Biochemist: The target is the cell division protein ZapA from a Poribacteria bacterium, possibly just one domain of it: MDKKSIKVEIYGAQYTLRASDEDEMKVRKVAQLVDRIMKEIKSRTGYDSPANLAILAALNIADQLYDSQEQFEKIARRLIDNLDRVLTTTS

The starting binder is a nanobody, numbered sequentially rather than by an antibody scheme: DVQLVESGGGVVQPGGSLRLSCVASGYDVSIMSNGWYRQAPGKEREKVAHIYILDLTDYADSAKGRFTISRDESKNTVYLQMNSLRPEDTAAYYCRAFWRLLGLDYWGQGTLVTVSS

Predicted structure:
């Protein structure tokens, strides 16, 4: 449990997040990604509510993840099948 | 004011390679969904590959193992590396940028790839 509080800025507001020393750079990159997405949605759509922009950002992130998951599931299934084959057939 | 400009098409022999480039302006290639599509004569335009945030990717079955989509944020450019080309890969190739749930959809003018002996 070697987590600390770090502060990030997203769309003009400050948030305190929990991260290990190893994860701090990743957490800052994630915050920057969300900030960039919210700013881009604002410029494209003209929405002015940070809450609405955050919801739209979350929806777009989820949609992209969902679209990519089909390929990820195929890869994960092949890995599981290969491991099962090795573990059950080696003797 | 989004613009997508493809380049790198040409005539190549079967088994050859090409790298297509799509230089983008007016948006950030690292946060929108980007893709390559192709249209052969007399056929409908079809997906070749998509790249999403965090370099998540999705390929059409015809492209798997031969084509690689990638991007370079510093040049705001999306690439399609095409290896082991076949005559059936002959098509006009189009770069696409989109955010589906916001109804944003942008296309380049296309670059022609011809694979023939």
């Amino acid at each position: 449990m070697d987590k600390k509080s770090i502060k990030v800025e997203i769309y003009g507001a400050q948030y305190t997040l929990r991260a290990s020393d190893e994860d701090e750079m990743k957490v800052r990159k994630v915050a920057q990604l969300v900030d960039r997405i919210m700013k881009e949605i604002k410029s494209r759509t003209g929405y002015d509510s940070p809450a609405n922009l955050a919801i739209l950002a979350a929806l777009n992130i989820a949609d992209q993840l969902y679209d990519s998951q089909e390929q990820f599931e195929k890869i994960a299934r092949r890995l599981i099948d290969n491991l099962d084959r090795v573990l059950t057939t080696t003797s | 004011d989004v613009q997508l400009v493809e380049s790198g098409g040409g005539v190549v022999q079967p088994g050859g390679s090409l790298r297509l480039s799509c230089v983008a302006s007016g948006y950030d290639v690292s946060i929108m969904s980007n893709g390559w599509y192709r249209q052969a004569p007399g056929k409908e335009r079809e997906k070749v590959a998509h790249i999403y945030i965090l370099d998540l990717t999705d390929y059409a079955d015809s492209a798997k193992g031969r084509f690689t989509i990638s991007r370079d944020e510093s040049k705001n450019t999306v690439y399609l590396q095409m290896n082991s080309l076949r005559p059936e890969d002959t098509a006009a190739y189009y770069c696409r940028a989109f955010w589906r749930l916001l109804g944003l959809d942008y296309w380049g003018q296309g670059t022609l790839v011809t694979v023939s002996s």

Where does it sit?

Structural biologist: On a helical surface. The nanobody's CDR1 meets target R36, I37, E40 and R44, its CDR2 lies against target L33, I61, Q64, D67 and S68, and its CDR3 reaches target I41 and the stretch from L56 to D63. All structures and effects on binding here are computed, not measured.

Biochemist: Each step modifies the parent, the best design so far. What does G26S/Y52H/L56F do?

Structural biologist: It underperforms in silico, so the parent stays. In CDR1, S26 keeps the backbone hydrogen bond to target R44. In CDR2, F56 adds target L65 to its contact with S68, but H52 touches only Q64, where tyrosine also covered D67 and S68. The smaller ring may be the cost, though the substitutions aren't separated.

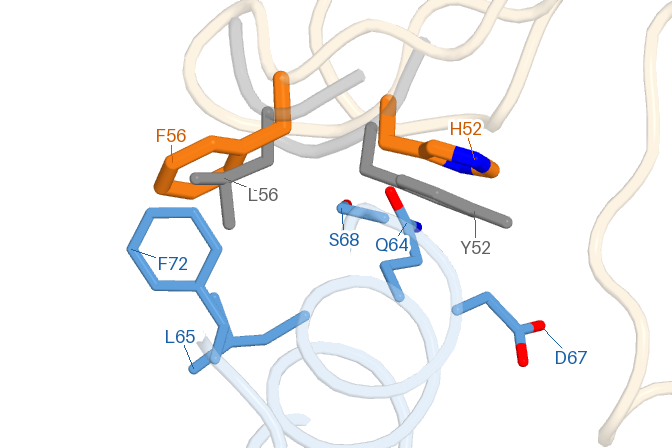
Y52H and L56F near target Q64, L65, D67 and S68, with old side chains gray, new ones orange and target residues blue. Here and below, any dashes link polar atoms that lie close in one sampled model; the text counts only contacts that most of the models share.

Biochemist: What about Y106H, in CDR3?

Structural biologist: The score is essentially unchanged, and it isn't kept. Tyrosine only grazes target R44 and histidine makes no stable contact, so the position seems peripheral.

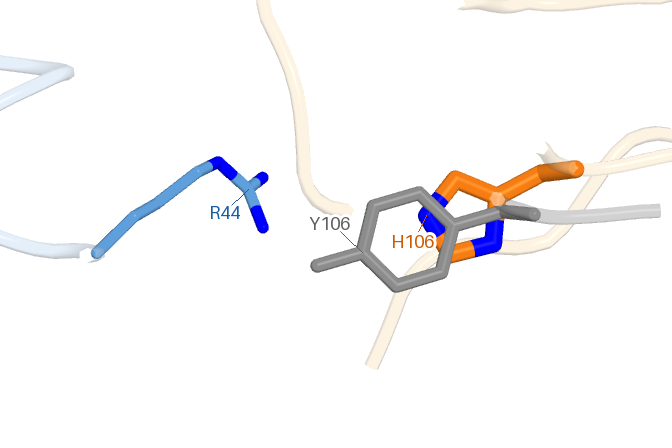
Y106H beside target R44.

Biochemist: And M32Y, in CDR1?

Structural biologist: Predicted affinity rises, and this becomes the parent. Methionine had no consistent contact with the target. Tyrosine lies against target E40 and hydrogen bonds to both E40 and R44. Its ring offers a packing surface and its hydroxyl can donate and accept hydrogen bonds, which plausibly suits neighbors of opposite charge.

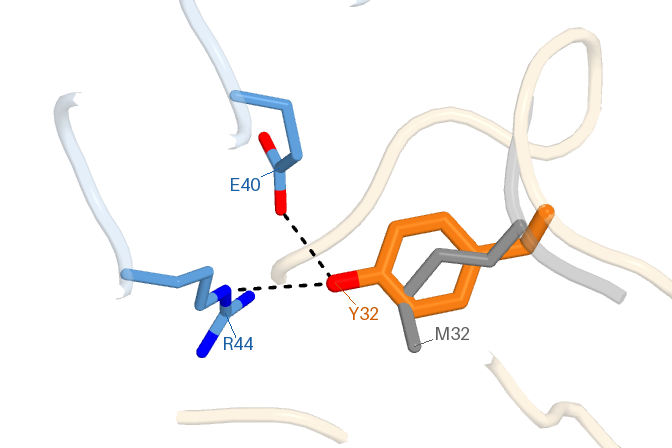
M32Y with target E40 and R44.

Biochemist: How does Y52K/L54I fare in CDR2?

Structural biologist: It is inferior by the score and is dropped. K52 still rests on target Q64, and forms a salt bridge with D67 and a hydrogen bond with S68. But I54 has little of leucine's contact with target L33, and binder I31 loses the backbone hydrogen bond it makes to target Q64 in the parent. The new polar contacts apparently don't repay those losses and the missing ring.

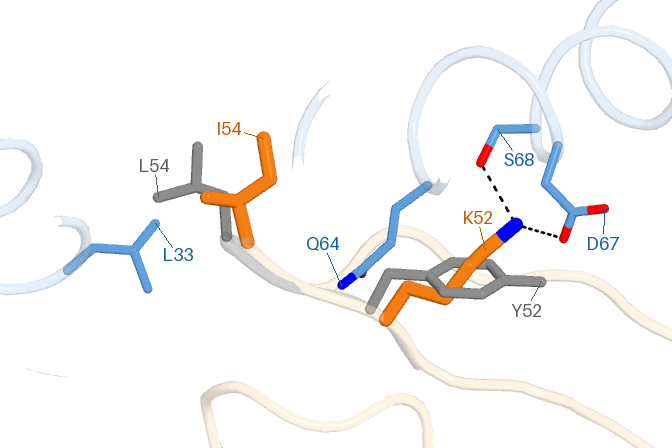
Y52K and L54I with target L33, Q64, D67 and S68.

Biochemist: What happens with I31V, in CDR1?

Structural biologist: It is computed to be neutral, so I31 stays. Valine fits against target R36, I37 and E40 just as isoleucine does and keeps the backbone bond to Q64. The extra carbon seems dispensable.

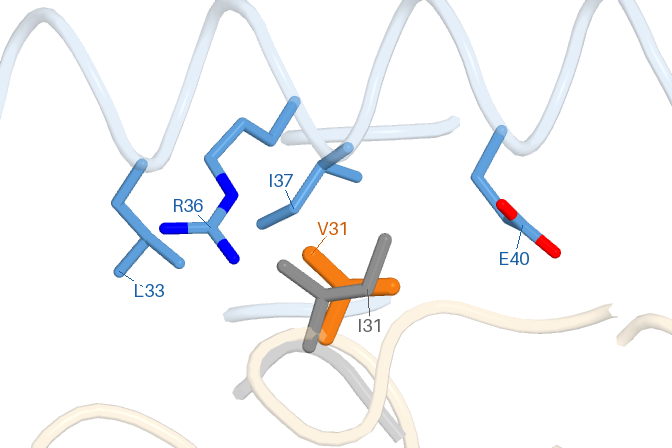
I31V among target L33, R36, I37 and E40.

Biochemist: And I31L/L56M/L102M, across all three loops?

Structural biologist: It ties with the parent in silico and isn't adopted. L31 loses target I37 and the backbone bond to Q64, and binder W99 loses a hydrogen bond to target N60. Meanwhile M56 adds target L65, and M102 settles on target L56, where leucine only brushed I41 and T45. Gains and losses may cancel.

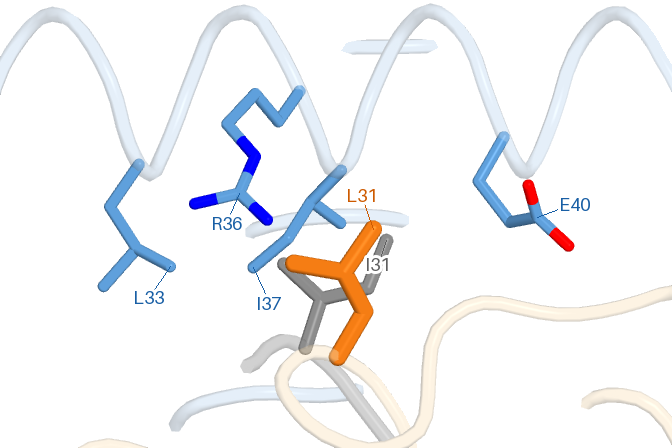
I31L among target L33, R36, I37 and E40.

Biochemist: What comes of S33T/L54F/Y59T?

Structural biologist: Predicted affinity holds level, and the parent stands. Binder T33 skims target Q64 as serine did, and T59 gives up only a faint contact with target Q71. F54 covers target L33 as leucine did, although binder I53 loses target I61. The larger hydrophobic side chain seems tolerated without adding anything.

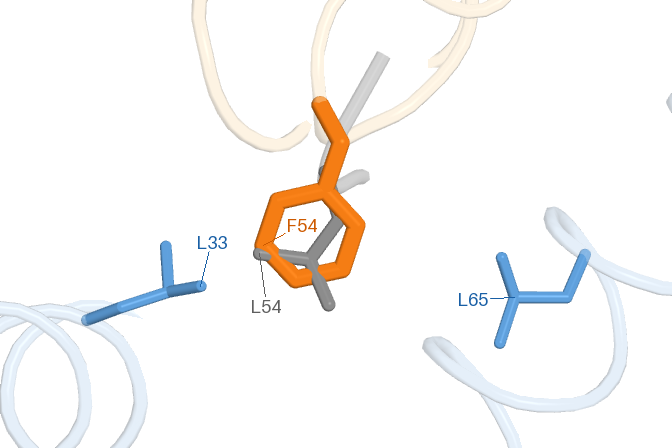
L54F near target L33 and L65.

Biochemist: What about D28E/L56A/T57N?

Structural biologist: The score again hardly moves, so nothing carries forward. In CDR1, E28 preserves the salt bridge to target R36. In CDR2, A56 loses most of its contact with target S68, and N57 trades a glancing touch on Q71 for one on S68. Binder I31 also loses its backbone bond to target Q64. Bulk at binder position 56 appears to matter little.

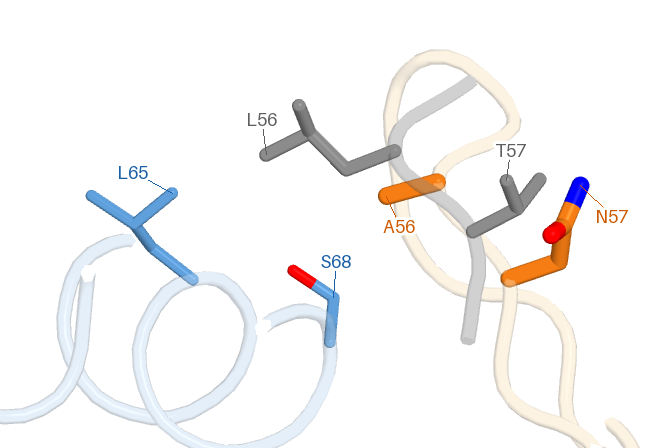
L56A and T57N near target L65 and S68.

Biochemist: And Y32R/S33Y, in CDR1?

Structural biologist: That is computed to be strongly unfavorable and is discarded. R32 forms a salt bridge with target E40, but it puts a positive charge beside target R44, which tyrosine hydrogen bonded. Y33 reaches target D67, introducing a large ring where serine sat. Repulsion, crowding or both could be responsible.

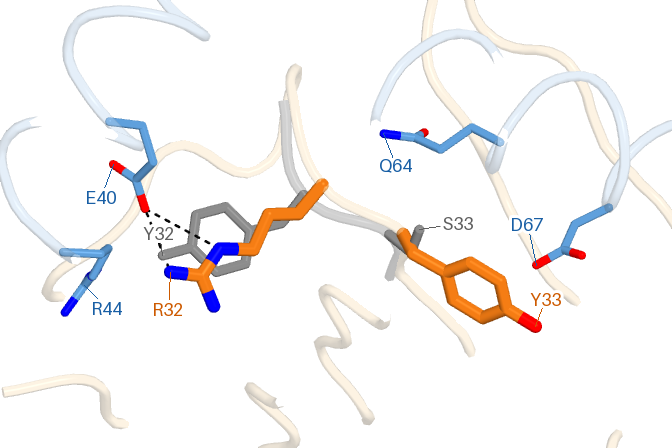
Y32R and S33Y with target E40, R44, Q64 and D67.

Biochemist: How does Y32S/Y52W/Y59E do?

Structural biologist: Predicted affinity falls, and the parent is retained. S32 is too short to keep tyrosine's contacts with target E40 and R44, and E59 has no lasting partner. W52 covers target Q64, D67, S68 and Q71 and hydrogen bonds to D67, but binder R100 loses its salt bridge to D67. Binder D61 gains one with target R78. Since Y32 helped on its own, its removal is a likely contributor, and tryptophan can't be judged separately.

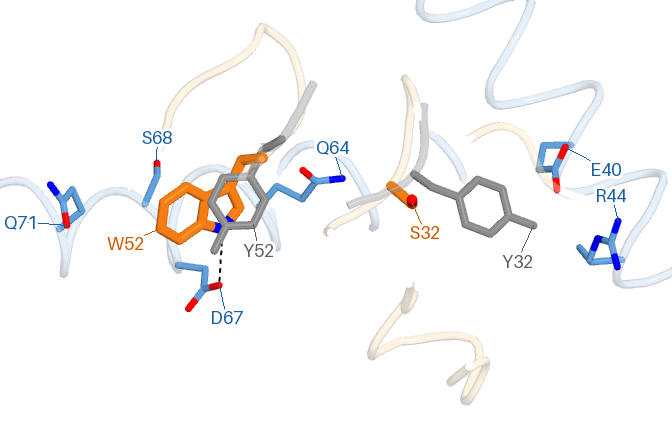
Y52W and Y32S with target E40, R44, Q64, D67, S68 and Q71.

Biochemist: What does S30D/L101I give?

Structural biologist: It is on a par with the parent by the score and isn't kept. In CDR1, D30 turns a hydrogen bond with target R36 into a salt bridge. In CDR3, I101 adds target N60 to its contacts with L59 and D63. Binder D28 and E73 already pair with R36 in the starting design, so another acid may have little to offer.

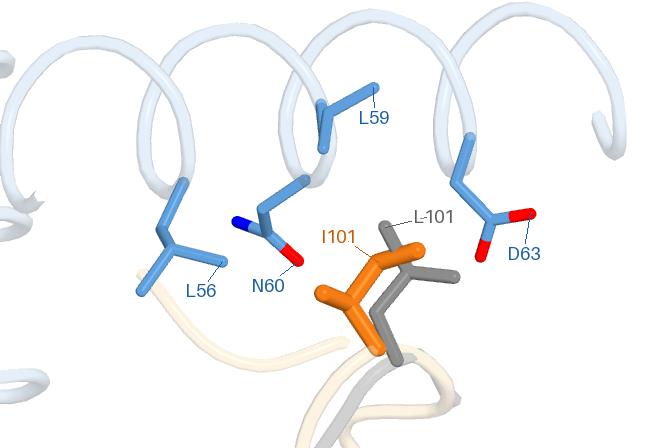
L101I with target L56, L59, N60 and D63.

Biochemist: And Y52D/L101M?

Structural biologist: It underperforms badly in silico and is dropped. The complex can't be modelled reliably, so there are no new contacts to read. In the parent, Y52 lies on target Q64, D67 and S68, and L101 on target L59 and D63. An aspartate near D67 might be repelled, but that is conjecture, and methionine may share the blame.

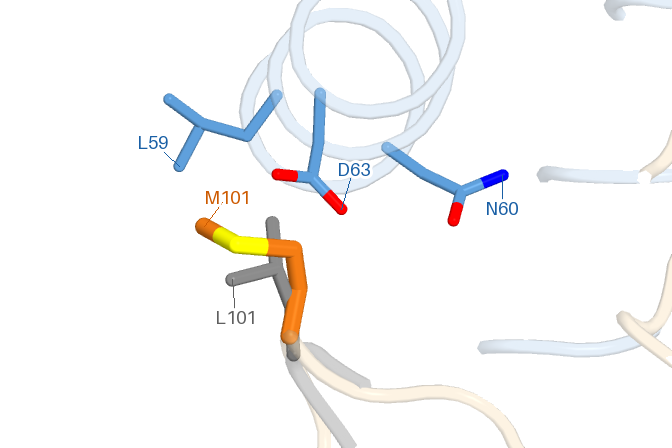
L101M with target L59, N60 and D63.

Biochemist: What about I53H/W99Y?

Structural biologist: The pair is computed to be unfavorable, so the parent stays. In CDR2, H53 keeps target I61 and Q64, adds L33 and I37, and makes new hydrogen bonds to N60 and Q64. Binder S33 also bonds to Q64. In CDR3, Y99 retains only packing against target N60, losing I37, E40, I41 and the hydrogen bond to N60. Burying a polar histidine among hydrophobic residues may be costly, but either substitution could be responsible.

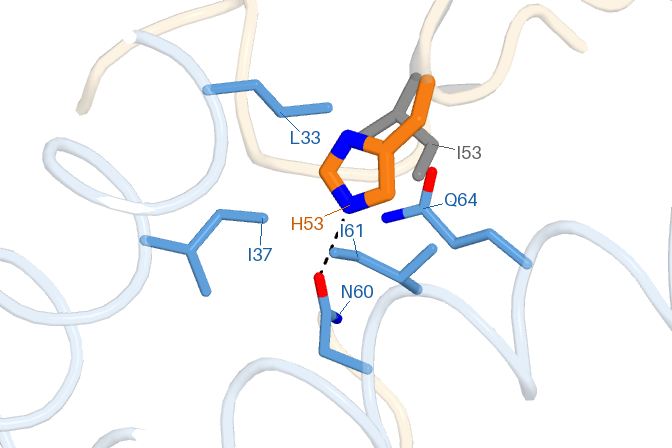
I53H among target L33, I37, N60, I61 and Q64.

Biochemist: And S33A by itself?

Structural biologist: Predicted affinity is much the same, and serine remains. Both side chains sit at the fringe of target Q64, so the hydroxyl seems unnecessary.

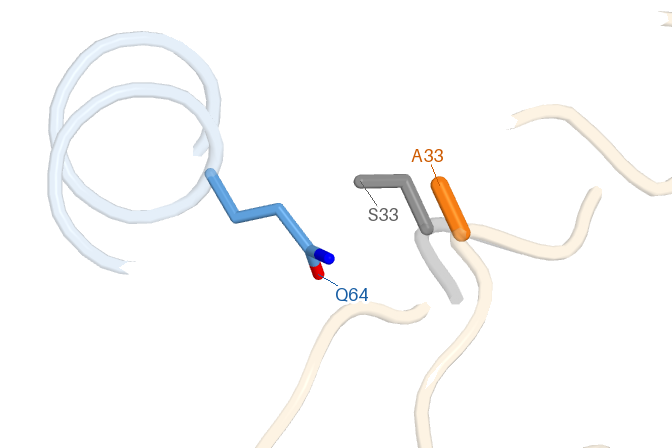
S33A beside target Q64.

Biochemist: What does Y52N do alone?

Structural biologist: It is inferior by the score and isn't carried on. Asparagine touches target Q64 and hydrogen bonds to its backbone, but leaves D67 and S68. The neighbors rearrange too: binder L54 moves from target L33 to Q64 and L65, I53 loses target I61, and a hydrogen bond to Q64 is gained by S33 while I31 loses its own. This isolates position 52, and suggests that tyrosine both covers the helix and helps seat CDR2.

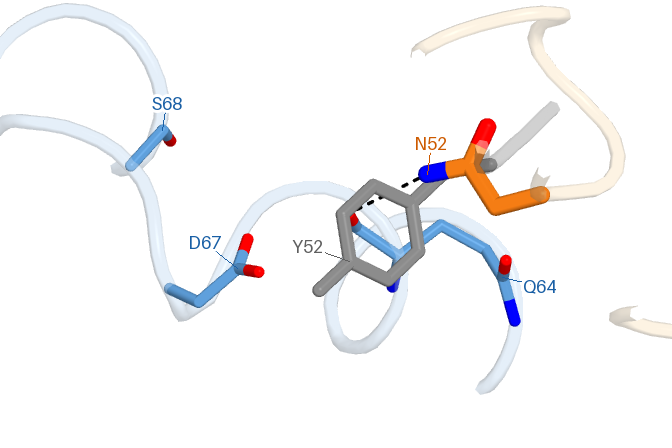
Y52N with target Q64, D67 and S68.

Biochemist: How does F98W/W99M/L101V fare in CDR3?

Structural biologist: It outperforms the parent in silico and replaces it. W98 comes just within reach of target D67, where phenylalanine had no regular contact. M99 packs only against target N60, giving up tryptophan's broader contacts and hydrogen bond. V101 keeps target L59 and swaps D63 for N60. Elsewhere, binder I31 gains a backbone hydrogen bond to target N60, and L102 now rests firmly on target I41 and T45. Smaller side chains may let the loops settle closer, though no single substitution can take the credit.

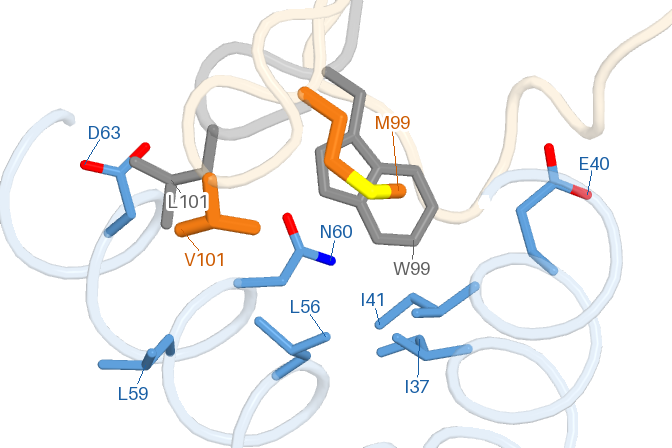
W99M and L101V with target I37, E40, I41, L59, N60 and D63.

Biochemist: What about D28P on that parent?

Structural biologist: It is computed to make no real difference, so D28 stays. Proline gives up the salt bridge to target R36 and leans on E40 instead, while binder D58 is no longer close to the like-charged target E70. That salt bridge appears replaceable.

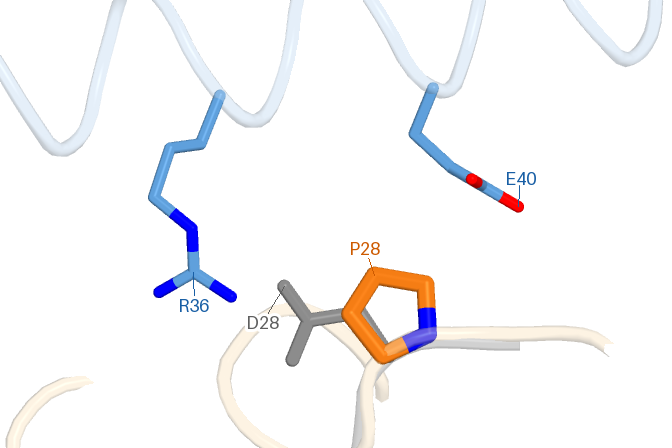
D28P with target R36 and E40.

Biochemist: And M99L/R100K/L104F?

Structural biologist: Predicted affinity drops, and the parent stands. The direct contacts don't explain it: L99 still meets target N60, K100 keeps the salt bridges to D63 and D67, and F104 still lies on R44. Binder I31 does lose its backbone bond to target N60, which may signal a poorer fit between the loops and the helix.

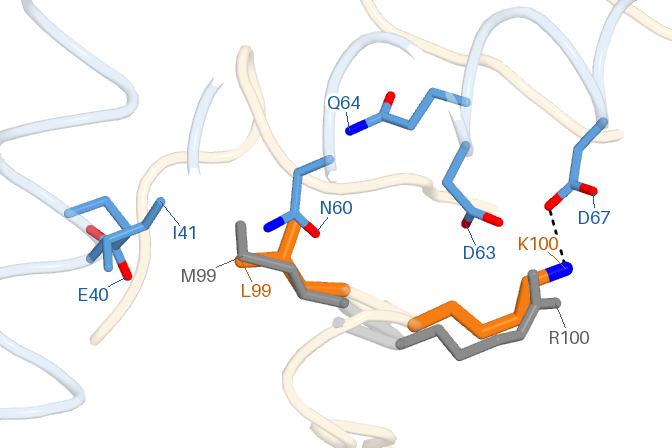
R100K and M99L with target E40, I41, N60, D63, Q64 and D67.

Biochemist: What comes of I31V/D58I?

Structural biologist: It is superior by the score and becomes the parent. V31 keeps isoleucine's packing and its backbone bonds to target N60 and Q64. In CDR2, D58 had a salt bridge with target K74 but sat near the acidic E70; isoleucine gives up both and packs against target S68. Binder D28 gains a backbone hydrogen bond to target E40, while Y32 loses its bond to R44. I31V alone was neutral on an earlier parent, so D58I is the likelier cause, perhaps by replacing conflicting charge interactions with simple packing.

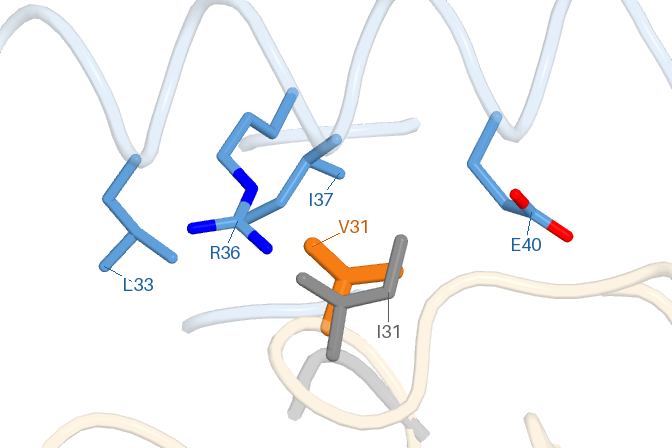
I31V among target L33, R36, I37 and E40.

Biochemist: Which design is best overall?

Structural biologist: That one, carrying I31V/M32Y/D58I/F98W/W99M/L101V. It is far superior to the start by the score, and its interface is predicted with confidence: DVQLVESGGGVVQPGGSLRLSCVASGYDVSVYSNGWYRQAPGKEREKVAHIYILDLTIYADSAKGRFTISRDESKNTVYLQMNSLRPEDTAAYYCRAWMRVLGLDYWGQGTLVTVSS

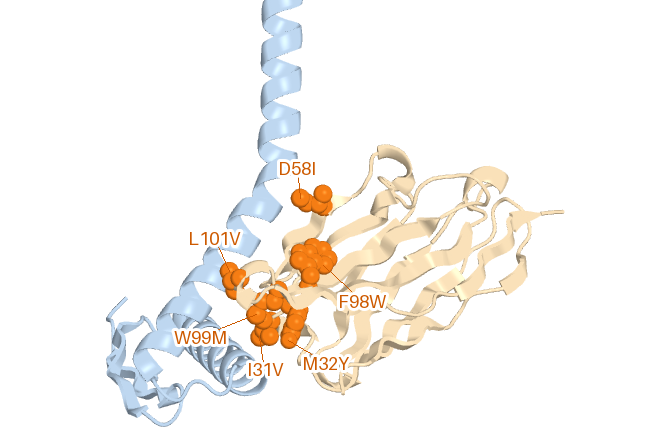
The whole final complex, with the target pale blue, the binder pale orange and side chains that differ from the start as orange spheres.

Biochemist: So what does this target want from a binder?

Structural biologist: The predictions favor tyrosine at binder position 32, against target E40, and at 52, across target Q64, D67 and S68. Position 31 takes a compact hydrophobic residue, with its backbone bonded to target N60 and Q64. I53 and L54 cover the target's hydrophobic I61 and L33, and isoleucine appears preferable to aspartate at 58. In CDR3, the favored combination is W98, M99 and V101, with the last two against target N60, R100 pairing with the acidic D63 and D67, and leucines at 102 and 104 against target R44. Target R36 is met by acidic and polar side chains, though another acid shows no benefit. Binder positions 28, 56 and 106 look permissive, as does 33 if kept small.

The predictions argue against replacing Y52, especially with a small polar or acidic residue. They also disfavor the combinations that put arginine or serine at 32, a large ring at 33 or histidine at 53. An added salt bridge or hydrogen bond is no guarantee of higher predicted affinity when it disturbs the fit around it.